An exposed phenylalanine on a helix is the landmark of this site on the target, an HTH luxR-type domain-containing protein from Cytophagales. The binder is a nanobody (VHH). All structures and outcomes here are computed, and none has been tested at the bench.

Target: MHTLNNLSPQEKKILQLISLGFKSKQIAEKLFISTHTVKNHKSNICIKLNFKTTAELNFYAFSNAALLQDLGGADTYLSG

Starting nanobody: QVQLQESGGGLVQAGGSLRLSCAASGNTFNIQAMGWYRQAPGKEREFVAGIVSSGNIFYADSVKGRFTISRDNAKNTVYLQMNSLKPEDTAVYYCAVGILPRGSSSLPRWYWGQGTQVTVSS

Modelled complex:
């Protein structure tokens, strides 16, 4: 399993939302940020996790989603 | 709360087929994702297949072309058709569903079933 320690709290939250199948516009609406900012975060996540494509990011997020819900501590809402 | 019940596991010879089902009940209004994971003895739980509410489907490389995931939204049920089974597919198969609770701060919550055993003999 990749270590997720390098991800920022916002990057962790975005990864968790990707795991439910939300696209950049939906994530932007839920986080109250621009779609451009979400896409920049996705690019940074890809760099940090060594993914070449957003398809790899999406697959990683979904394949690990049920195991990732504890990111960010005890509240279980992945507020990380 | 969401309750998950897997069924359809069993013993099958290599080359055979099984169809797994997972019915979700309880507070199921906002299921965004459903999927299957498996865990063989001595190994970590691994992703098998998933489907999200937008209709996108994901498979692990090891099962592509052999397994098919599908969903019946009216029944809140996800299926896994497993063809061309191999001894390496032997595992406990777990259903999982992802839900986004209501609220501006809400984050994903995943629920797991109890698992169903699939054993593939050579």
């Amino acid at each position: 399993m990749h270590t997720l320690n390098n991800l920022s709290p916002q990057e962790k939250k975005i990864l968790q939302l990707i795991s439910l199948g939300f696209k950049s516009k939906q994530i932007a609406e839920k986080l109250f940020i621009s779609t451009h900012t979400v896409k920049n975060h996705k690019s940074n996540i890809c760099i940090k996790l060594n993914f070449k494509t957003t398809a790899e990011l999406n697959f990683y997020a979904f394949s690990n989603a049920a195991l990732l819900q504890d990111l960010g501590g005890a509240d279980t809402y992945l507020s990380g | 709360q969401v309750q998950l019940q897997e069924s359809g596991g069993g013993l099958v010879q290599a080359g055979g087929s099984l169809r797994l089902s997972c019915a979700a009940s309880g507070n199921t209004f906002n299921i965004q994702a459903m999927g299957w994971y498996r865990q063989a003895p001595g190994k970590e739980r691994e992703f098998v297949a998933g489907i999200v509410s937008s209709g996108n489907i994901f498979y692990a490389d090891s099962v592509k072309g052999r397994f098919t995931i599908s969903r019946d939204n009216a029944k809140n049920t996800v299926y896994l058709q497993m063809n061309s089974l191999k001894p390496e597919d032997t595992a406990v198969y777990y259903c999982a569903v992802g839900i986004l609770p209501r609220g501006s701060s809400s984050l994903p919550r995943w629920y797991w079933g109890q698992g169903t055993q699939v054993t593939v003999s050579s």

Residues are numbered sequentially along each chain, without an antibody numbering scheme. That phenylalanine, target Phe62, initially meets binder Ala33, Phe47, Val52, Phe58 and Trp110, while nearby target Leu20 meets the CDR1 and CDR3 loops. Every change is in the binder and is judged against the running best, at first the starting design.

## Trial 1: F58Y, L107Y

Phe58 in CDR2 rests on target Phe62, and Leu107 in CDR3 on target Lys13. What happens when both become tyrosine?

Prediction: Affinity is expected to stay about level, and the starting design is retained. Tyr58 also reaches target Asn58 and Phe59, but Tyr107 only grazes target Lys13. The gain and loss may cancel.

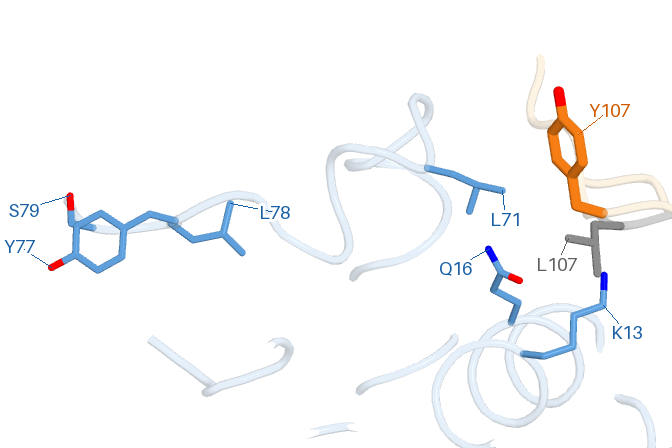
L107Y near target Lys13 and Gln16, with the old side chain gray, the new one orange and target residues blue. Throughout, dashed lines are the polar contacts of just the one model drawn; the discussion ignores those that don't recur across predictions.

## Trial 2: A33P, W110F

Ala33 in CDR1 touches target Leu20 and Phe62. Trp110 in CDR3 packs against both and target Ala65, and its backbone hydrogen-bonds to target Gln69. How do proline and a smaller aromatic fare?

Prediction: The variant is predicted to bind far worse, with no reliable pose. Proline may distort CDR1, or phenylalanine may cover too little of the hydrophobic patch.

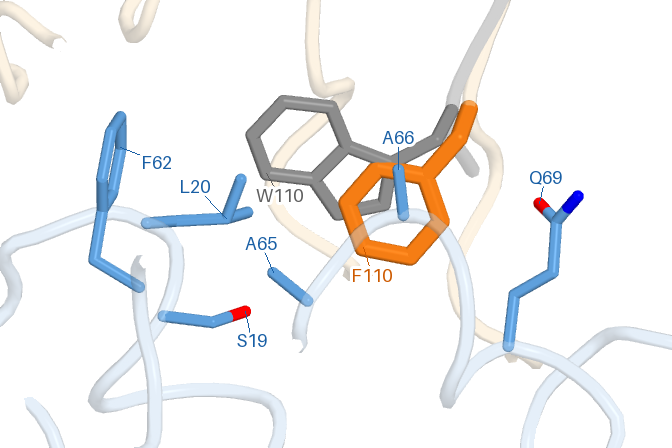
W110F laid onto the earlier pose, by target Leu20, Phe62 and Ala65.

## Trial 3: G50S, S54K

In CDR2, Gly50 grazes target Phe62 and Ser54 has no steady partner. What do a hydroxyl and a positive charge do here?

Prediction: Predicted affinity decreases, and the pose is uncertain. Serine may be a poor neighbor for the aromatic ring, though lysine could equally be responsible.

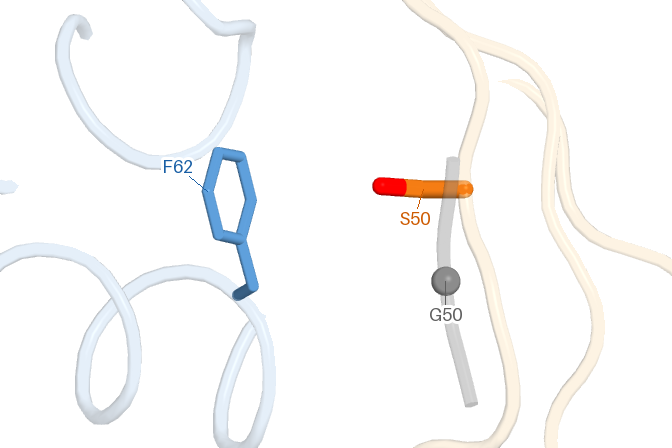
G50S beside target Phe62.

## Trial 4: G50P, S54N

What if the same Gly50, at the edge of target Phe62, becomes proline and the unpartnered Ser54 becomes asparagine?

Prediction: This pair also ranks lower and yields no dependable pose. Proline lacks a backbone NH and might disrupt the strand leading into CDR2.

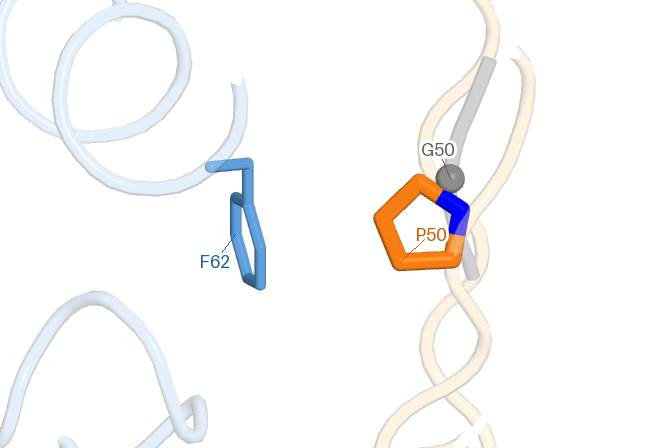
G50P next to target Phe62.

## Trial 5: Q32I, W110I

Gln32 in CDR1 lies on target Leu20 and Phe22, and Trp110 spans target Leu20, Phe62 and Ala65. How does isoleucine do in both places?

Prediction: A large loss of affinity is expected, and no clear pose emerges. Hydrophobicity alone may not replace tryptophan's broad ring, although Q32I clouds that reading.

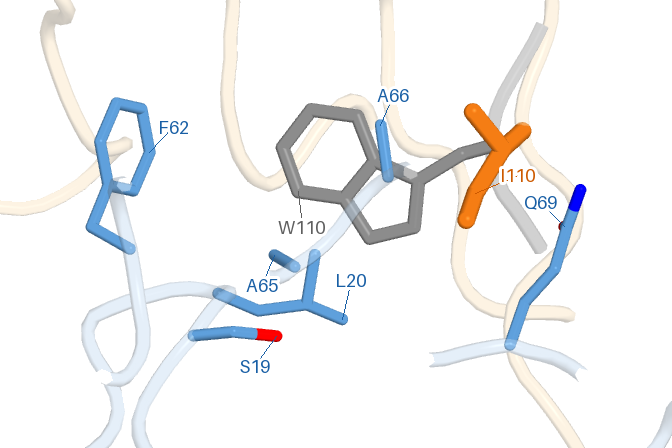
W110I placed on the earlier pose, among target Leu20, Phe62 and Ala65.

## Trial 6: F58H, I99V

Phe58 contacts target Phe62, while Ile99 in CDR3 brushes target Leu20. What follows from a more polar ring and a shorter side chain?

Prediction: The pair is computed to be strongly unfavorable, leaving the pose unresolved. Histidine may pack less well on target Phe62, or valine may give CDR3 less support.

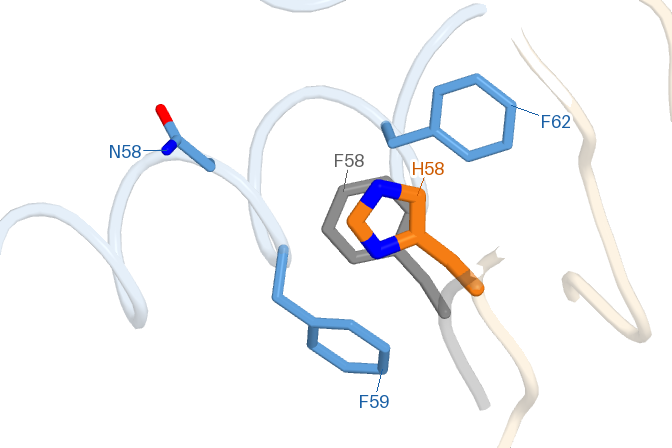
F58H facing target Asn58, Phe59 and Phe62.

## Trial 7: Q32E, I99L

Gln32 sits against target Leu20 and Phe22, and Ile99 skims target Leu20. What comes of adding a negative charge and moving a branch point?

Prediction: Predicted affinity increases, and both changes enter the running best. Their own contacts stay the same, so the cause is unclear. Elsewhere, framework Tyr37 and Arg45 reach target Leu67 and Trp112 hydrogen-bonds to target Asp70, while Leu100 leaves target Leu20.

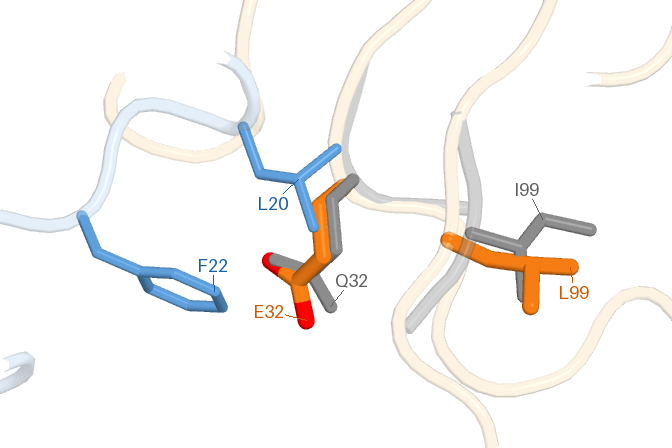
Q32E and I99L with target Leu20 and Phe22.

## Trial 8: P108V, W110F

Pro108 in CDR3 lies on target Gln16 and Leu20. Trp110 now covers target Leu20, Phe62, Ala65, Ala66 and Gln69. What is the effect of valine and phenylalanine?

Prediction: The design ranks far lower and cannot be placed confidently. Losing tryptophan is the common thread with trials 2 and 5, making it the likelier cause.

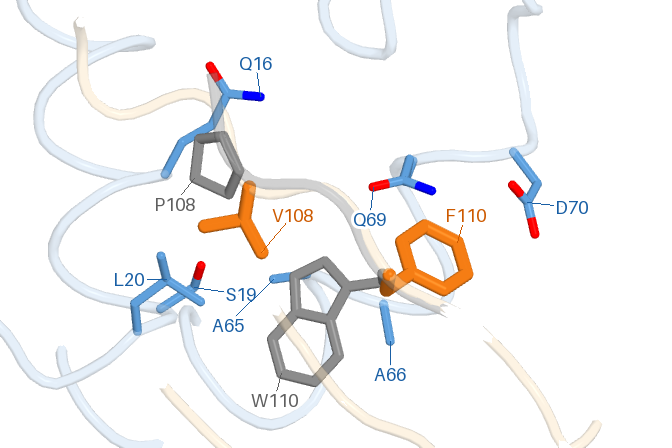
W110F and P108V laid onto the earlier pose, near target Gln16, Leu20 and Gln69.

## Trial 9: F58Y, R109N

Phe58 now touches target Asn58, Phe59 and Phe62, and Arg109 in CDR3 grazes target Gln69. How do an added hydroxyl and a removed charge play out?

Prediction: Together they are expected to reduce affinity. Tyr58 keeps only target Phe62, Asn109 remains peripheral, and Tyr37 trades target Ala66 and Leu67 for Ser63. Since F58Y was part of a neutral pair earlier, R109N may contribute.

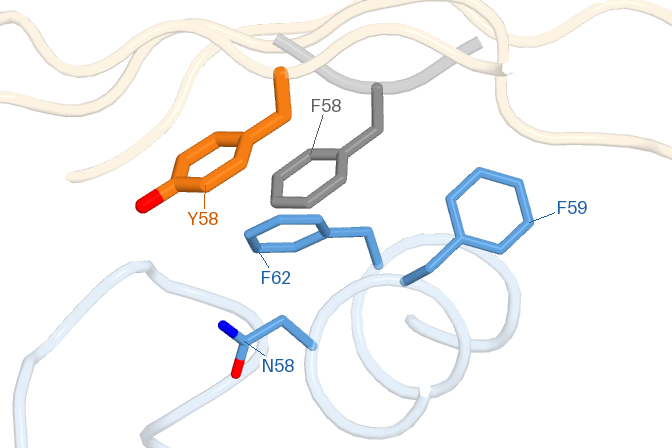
F58Y opposite target Asn58, Phe59 and Phe62.

## Trial 10: F58V, Y59F

Phe58 spans target Asn58, Phe59 and Phe62, and its neighbor Tyr59 brushes target Phe59. What if both are trimmed?

Prediction: The variant is predicted to bind worse. Val58 loses target Asn58, binder Phe59 stays marginal, and Trp112 loses its hydrogen bond to target Asp70. Valine may be too short to stand in for a ring.

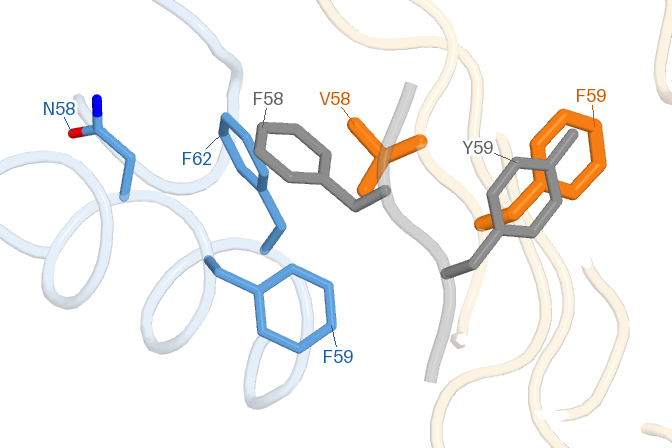
F58V and Y59F alongside target Asn58, Phe59 and Phe62.

## Trial 11: E32Q, P108V

Glu32 contacts target Leu20 and Phe22, and Pro108 contacts target Gln16 and Leu20. What happens with glutamine restored and valine in CDR3?

Prediction: Predicted affinity decreases. Both positions keep their partners, but Leu100 slips off target Leu17 and Phe22, and Trp112 no longer bonds to target Asp70. An indirect effect on loop placement is plausible.

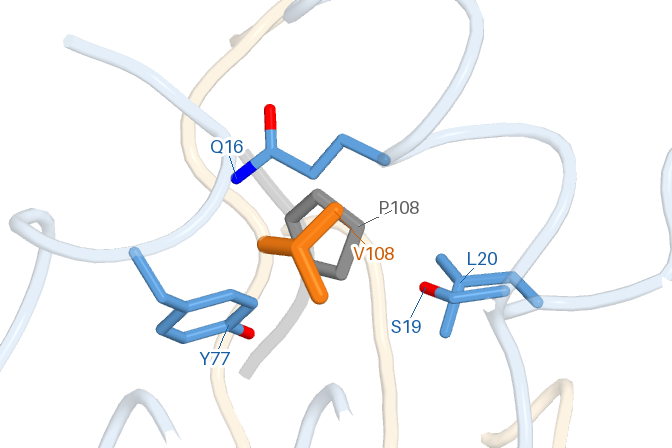
P108V near target Gln16 and Leu20.

## Trial 12: A33P, W110F

Ala33 and Trp110 still share target Leu20 and Phe62. How does the pair from trial 2 behave with Glu32 and Leu99 present?

Prediction: It again ranks far lower, without a trustworthy pose. The new background apparently cannot offset a constrained CDR1, a smaller ring, or both.

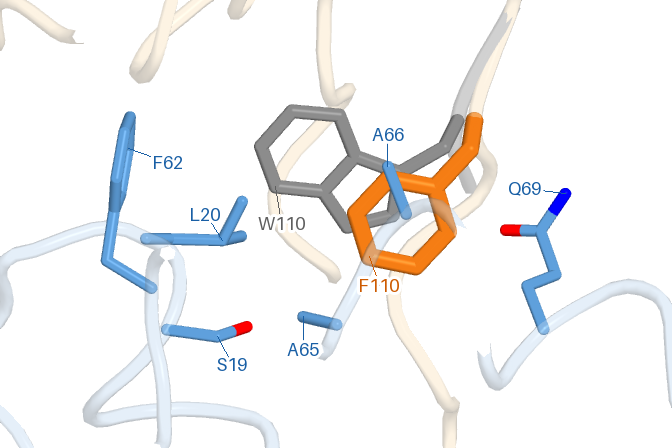
W110F set on the earlier pose, with target Leu20, Phe62 and Gln69.

## Trial 13: S53R, F58Y, L100I, P108V

Ser53 in CDR2 has no stable contact, and Phe58 meets target Asn58, Phe59 and Phe62. In CDR3, Leu100 touches target Leu17, Phe22 and Lys30, and Pro108 touches target Gln16 and Leu20. What does changing all four do?

Prediction: The set is computed to be favorable and joins the running best. Arg53 finds no steady partner, Tyr58 and Val108 keep the old contacts, Ile100 loses target Leu17, and Trp110 stops packing on target Gln69. These contacts do not explain the gain, and no single change can be credited.

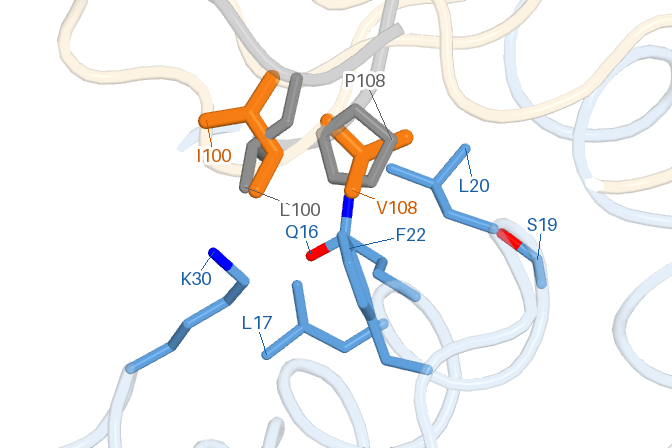
L100I and P108V among target Gln16, Leu20, Phe22 and Lys30.

## Trial 14: F29S, I57L

Neither Phe29 in CDR1 nor Ile57 in CDR2 steadily touches the target. What do serine and leucine do there?

Prediction: Predicted affinity is essentially unchanged, so the running best stands. Both positions remain off the interface, which probably explains the tolerance, although Trp112 loses its bond to target Asp70.

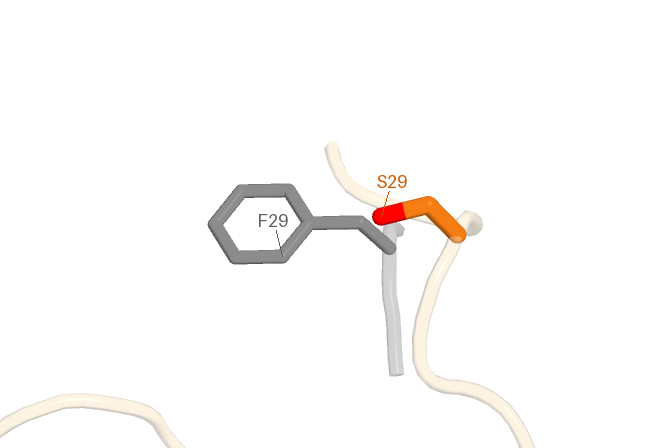
F29S, with no target residue close enough to draw.

## Trial 15: E32N, Y58F, S106Y, V108P

Glu32 lies on target Leu20 and Phe22, Tyr58 on target Asn58, Phe59 and Phe62, and Val108 on target Gln16 and Leu20. Ser106 in CDR3 has no regular partner. How do two reversions and two new residues fare?

Prediction: The combination is predicted to bind worse. Positions 32, 58 and 108 keep their partners, Tyr106 grazes target Leu17, and Trp110 swaps packing on target Ser19 for Gln69. Nothing here singles out a cause.

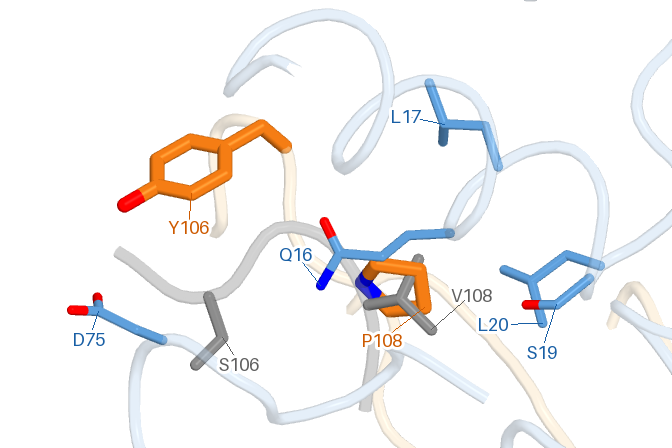
V108P and S106Y by target Gln16, Leu17 and Leu20.

## Trial 16: Y59F, V108F

Tyr59 skims target Phe59, and Val108 rests on target Gln16 and Leu20. What if both become phenylalanine?

Prediction: This is expected to reduce affinity. Neither gains a partner, and Trp110 loses target Ser19. Phe108 may crowd the tryptophan, but Y59F also featured in the decline of trial 10.

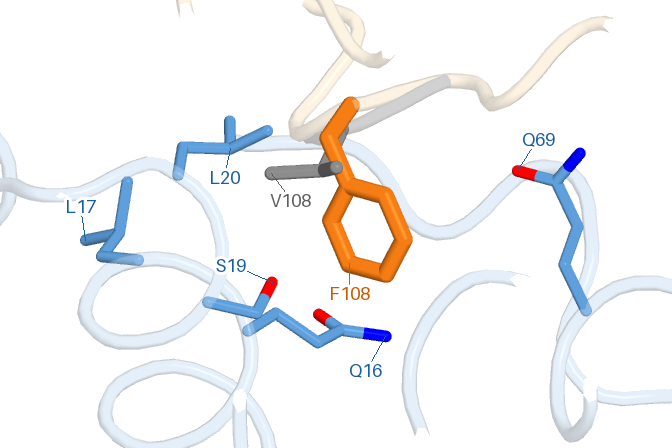
V108F against target Gln16 and Leu20.

## Trial 17: V52F, A96K

Val52 in CDR2 packs against target Gly21 and Phe62, and Ala96 at the base of CDR3 grazes target Ala66. What do larger side chains do?

Prediction: Predicted affinity decreases sharply, and the pose shifts. Phe52 adds target Leu20, Lys96 meets target Ala65, Arg109 forms a salt bridge with target Asp75, and Trp110 makes a backbone hydrogen bond with target Tyr77. However, Tyr37 leaves target Ala66, and both it and Arg45 leave target Leu67. Bulk or buried charge may pry the framework away.

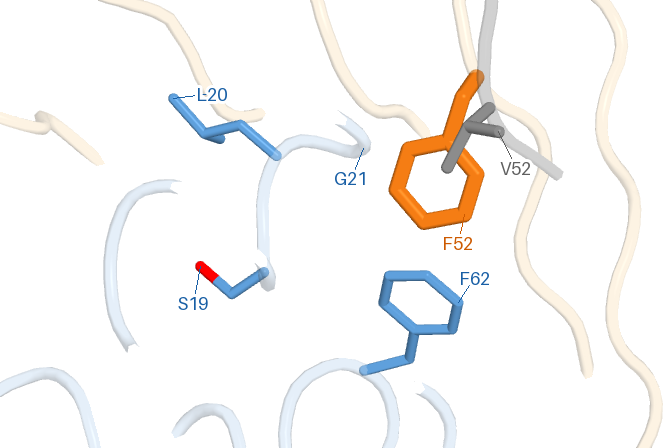
V52F beside target Leu20, Gly21 and Phe62.

## Trial 18: E32N, A33P

Glu32 touches target Leu20 and Phe22, and Ala33 touches target Leu20 and Phe62. What happens when these CDR1 neighbors change together?

Prediction: The design ranks far lower, with no convincing pose. Asn32 allowed a pose in trial 15, so suspicion falls on Pro33, this time with Trp110 intact.

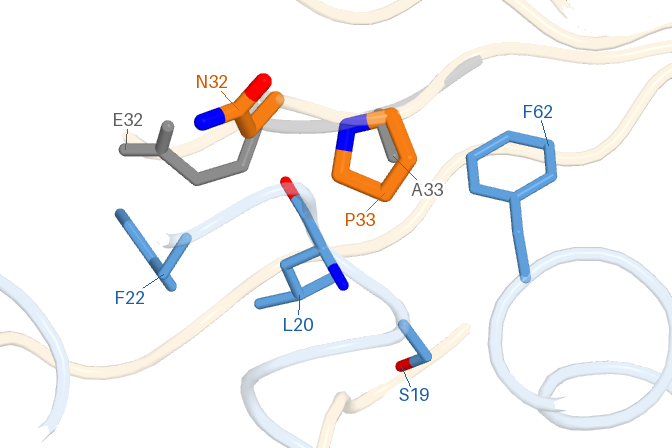
A33P and E32N laid onto the earlier pose, near target Leu20, Phe22 and Phe62.

## Trial 19: G50L, S105Y

Gly50 only brushes target Phe62, and Ser105 in CDR3 has no lasting contact. How do leucine and tyrosine fare?

Prediction: The pair is expected to enhance affinity and is carried forward. Leu50 packs on target Phe62, while Tyr105 grazes target Tyr77. The pose shifts: Val52 reaches target Phe22, Ser54 hydrogen-bonds to target Gln26, and Asn56 to the backbone of target Gly21. Meanwhile Glu32 leaves target Leu20, Ala33 leaves target Phe62, and Tyr37 leaves target Ala66. Leucine may fill space beside the ring and reseat CDR2, though its effect is not isolated.

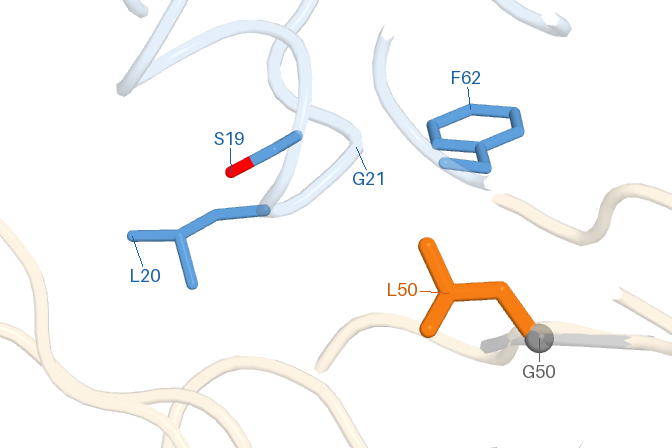
G50L by target Leu20, Gly21 and Phe62, with the old binder laid onto the new pose.

## The overall best

The design from trial 19 carries Q32E, G50L, S53R, F58Y, I99L, L100I, S105Y and P108V. It is predicted to bind far better than the start, with a confidently modelled interface.

Final nanobody: QVQLQESGGGLVQAGGSLRLSCAASGNTFNIEAMGWYRQAPGKEREFVALIVRSGNIYYADSVKGRFTISRDNAKNTVYLQMNSLKPEDTAVYYCAVGLIPRGSYSLVRWYWGQGTQVTVSS

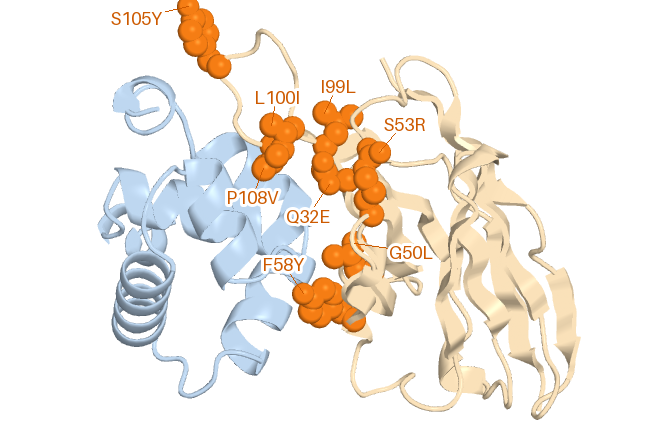
The final complex, with the target pale blue, the binder pale orange and side chains that differ from the start as orange spheres.

## What the target wants

The predictions favor hydrophobic enclosure of target Phe62 by binder Tyr37, Phe47, Leu50 and either tyrosine or phenylalanine at 58. Around target Leu20 they favor Trp110, a small Ala33, an aliphatic residue at 100 and a compact one at 108. Target Phe22 is covered by binder Glu32, Val52 and Ile100.

Polar groups complete the modelled interface. Binder Ser54 and Asn56 hydrogen-bond to target Gln26, Asn56 and Tyr58 to the target Gly21 backbone, Tyr37 to the target Phe62 backbone, and the Trp110 backbone to target Gln69.

The predictions weigh most heavily against replacing Trp110, proline at 33, and Phe52 combined with Lys96. Variants with histidine or valine at 58, serine or proline at 50, or phenylalanine at 59 or 108 also rank lower. Because changes always came in groups, these preferences are inferences, strongest where they recur with different companions.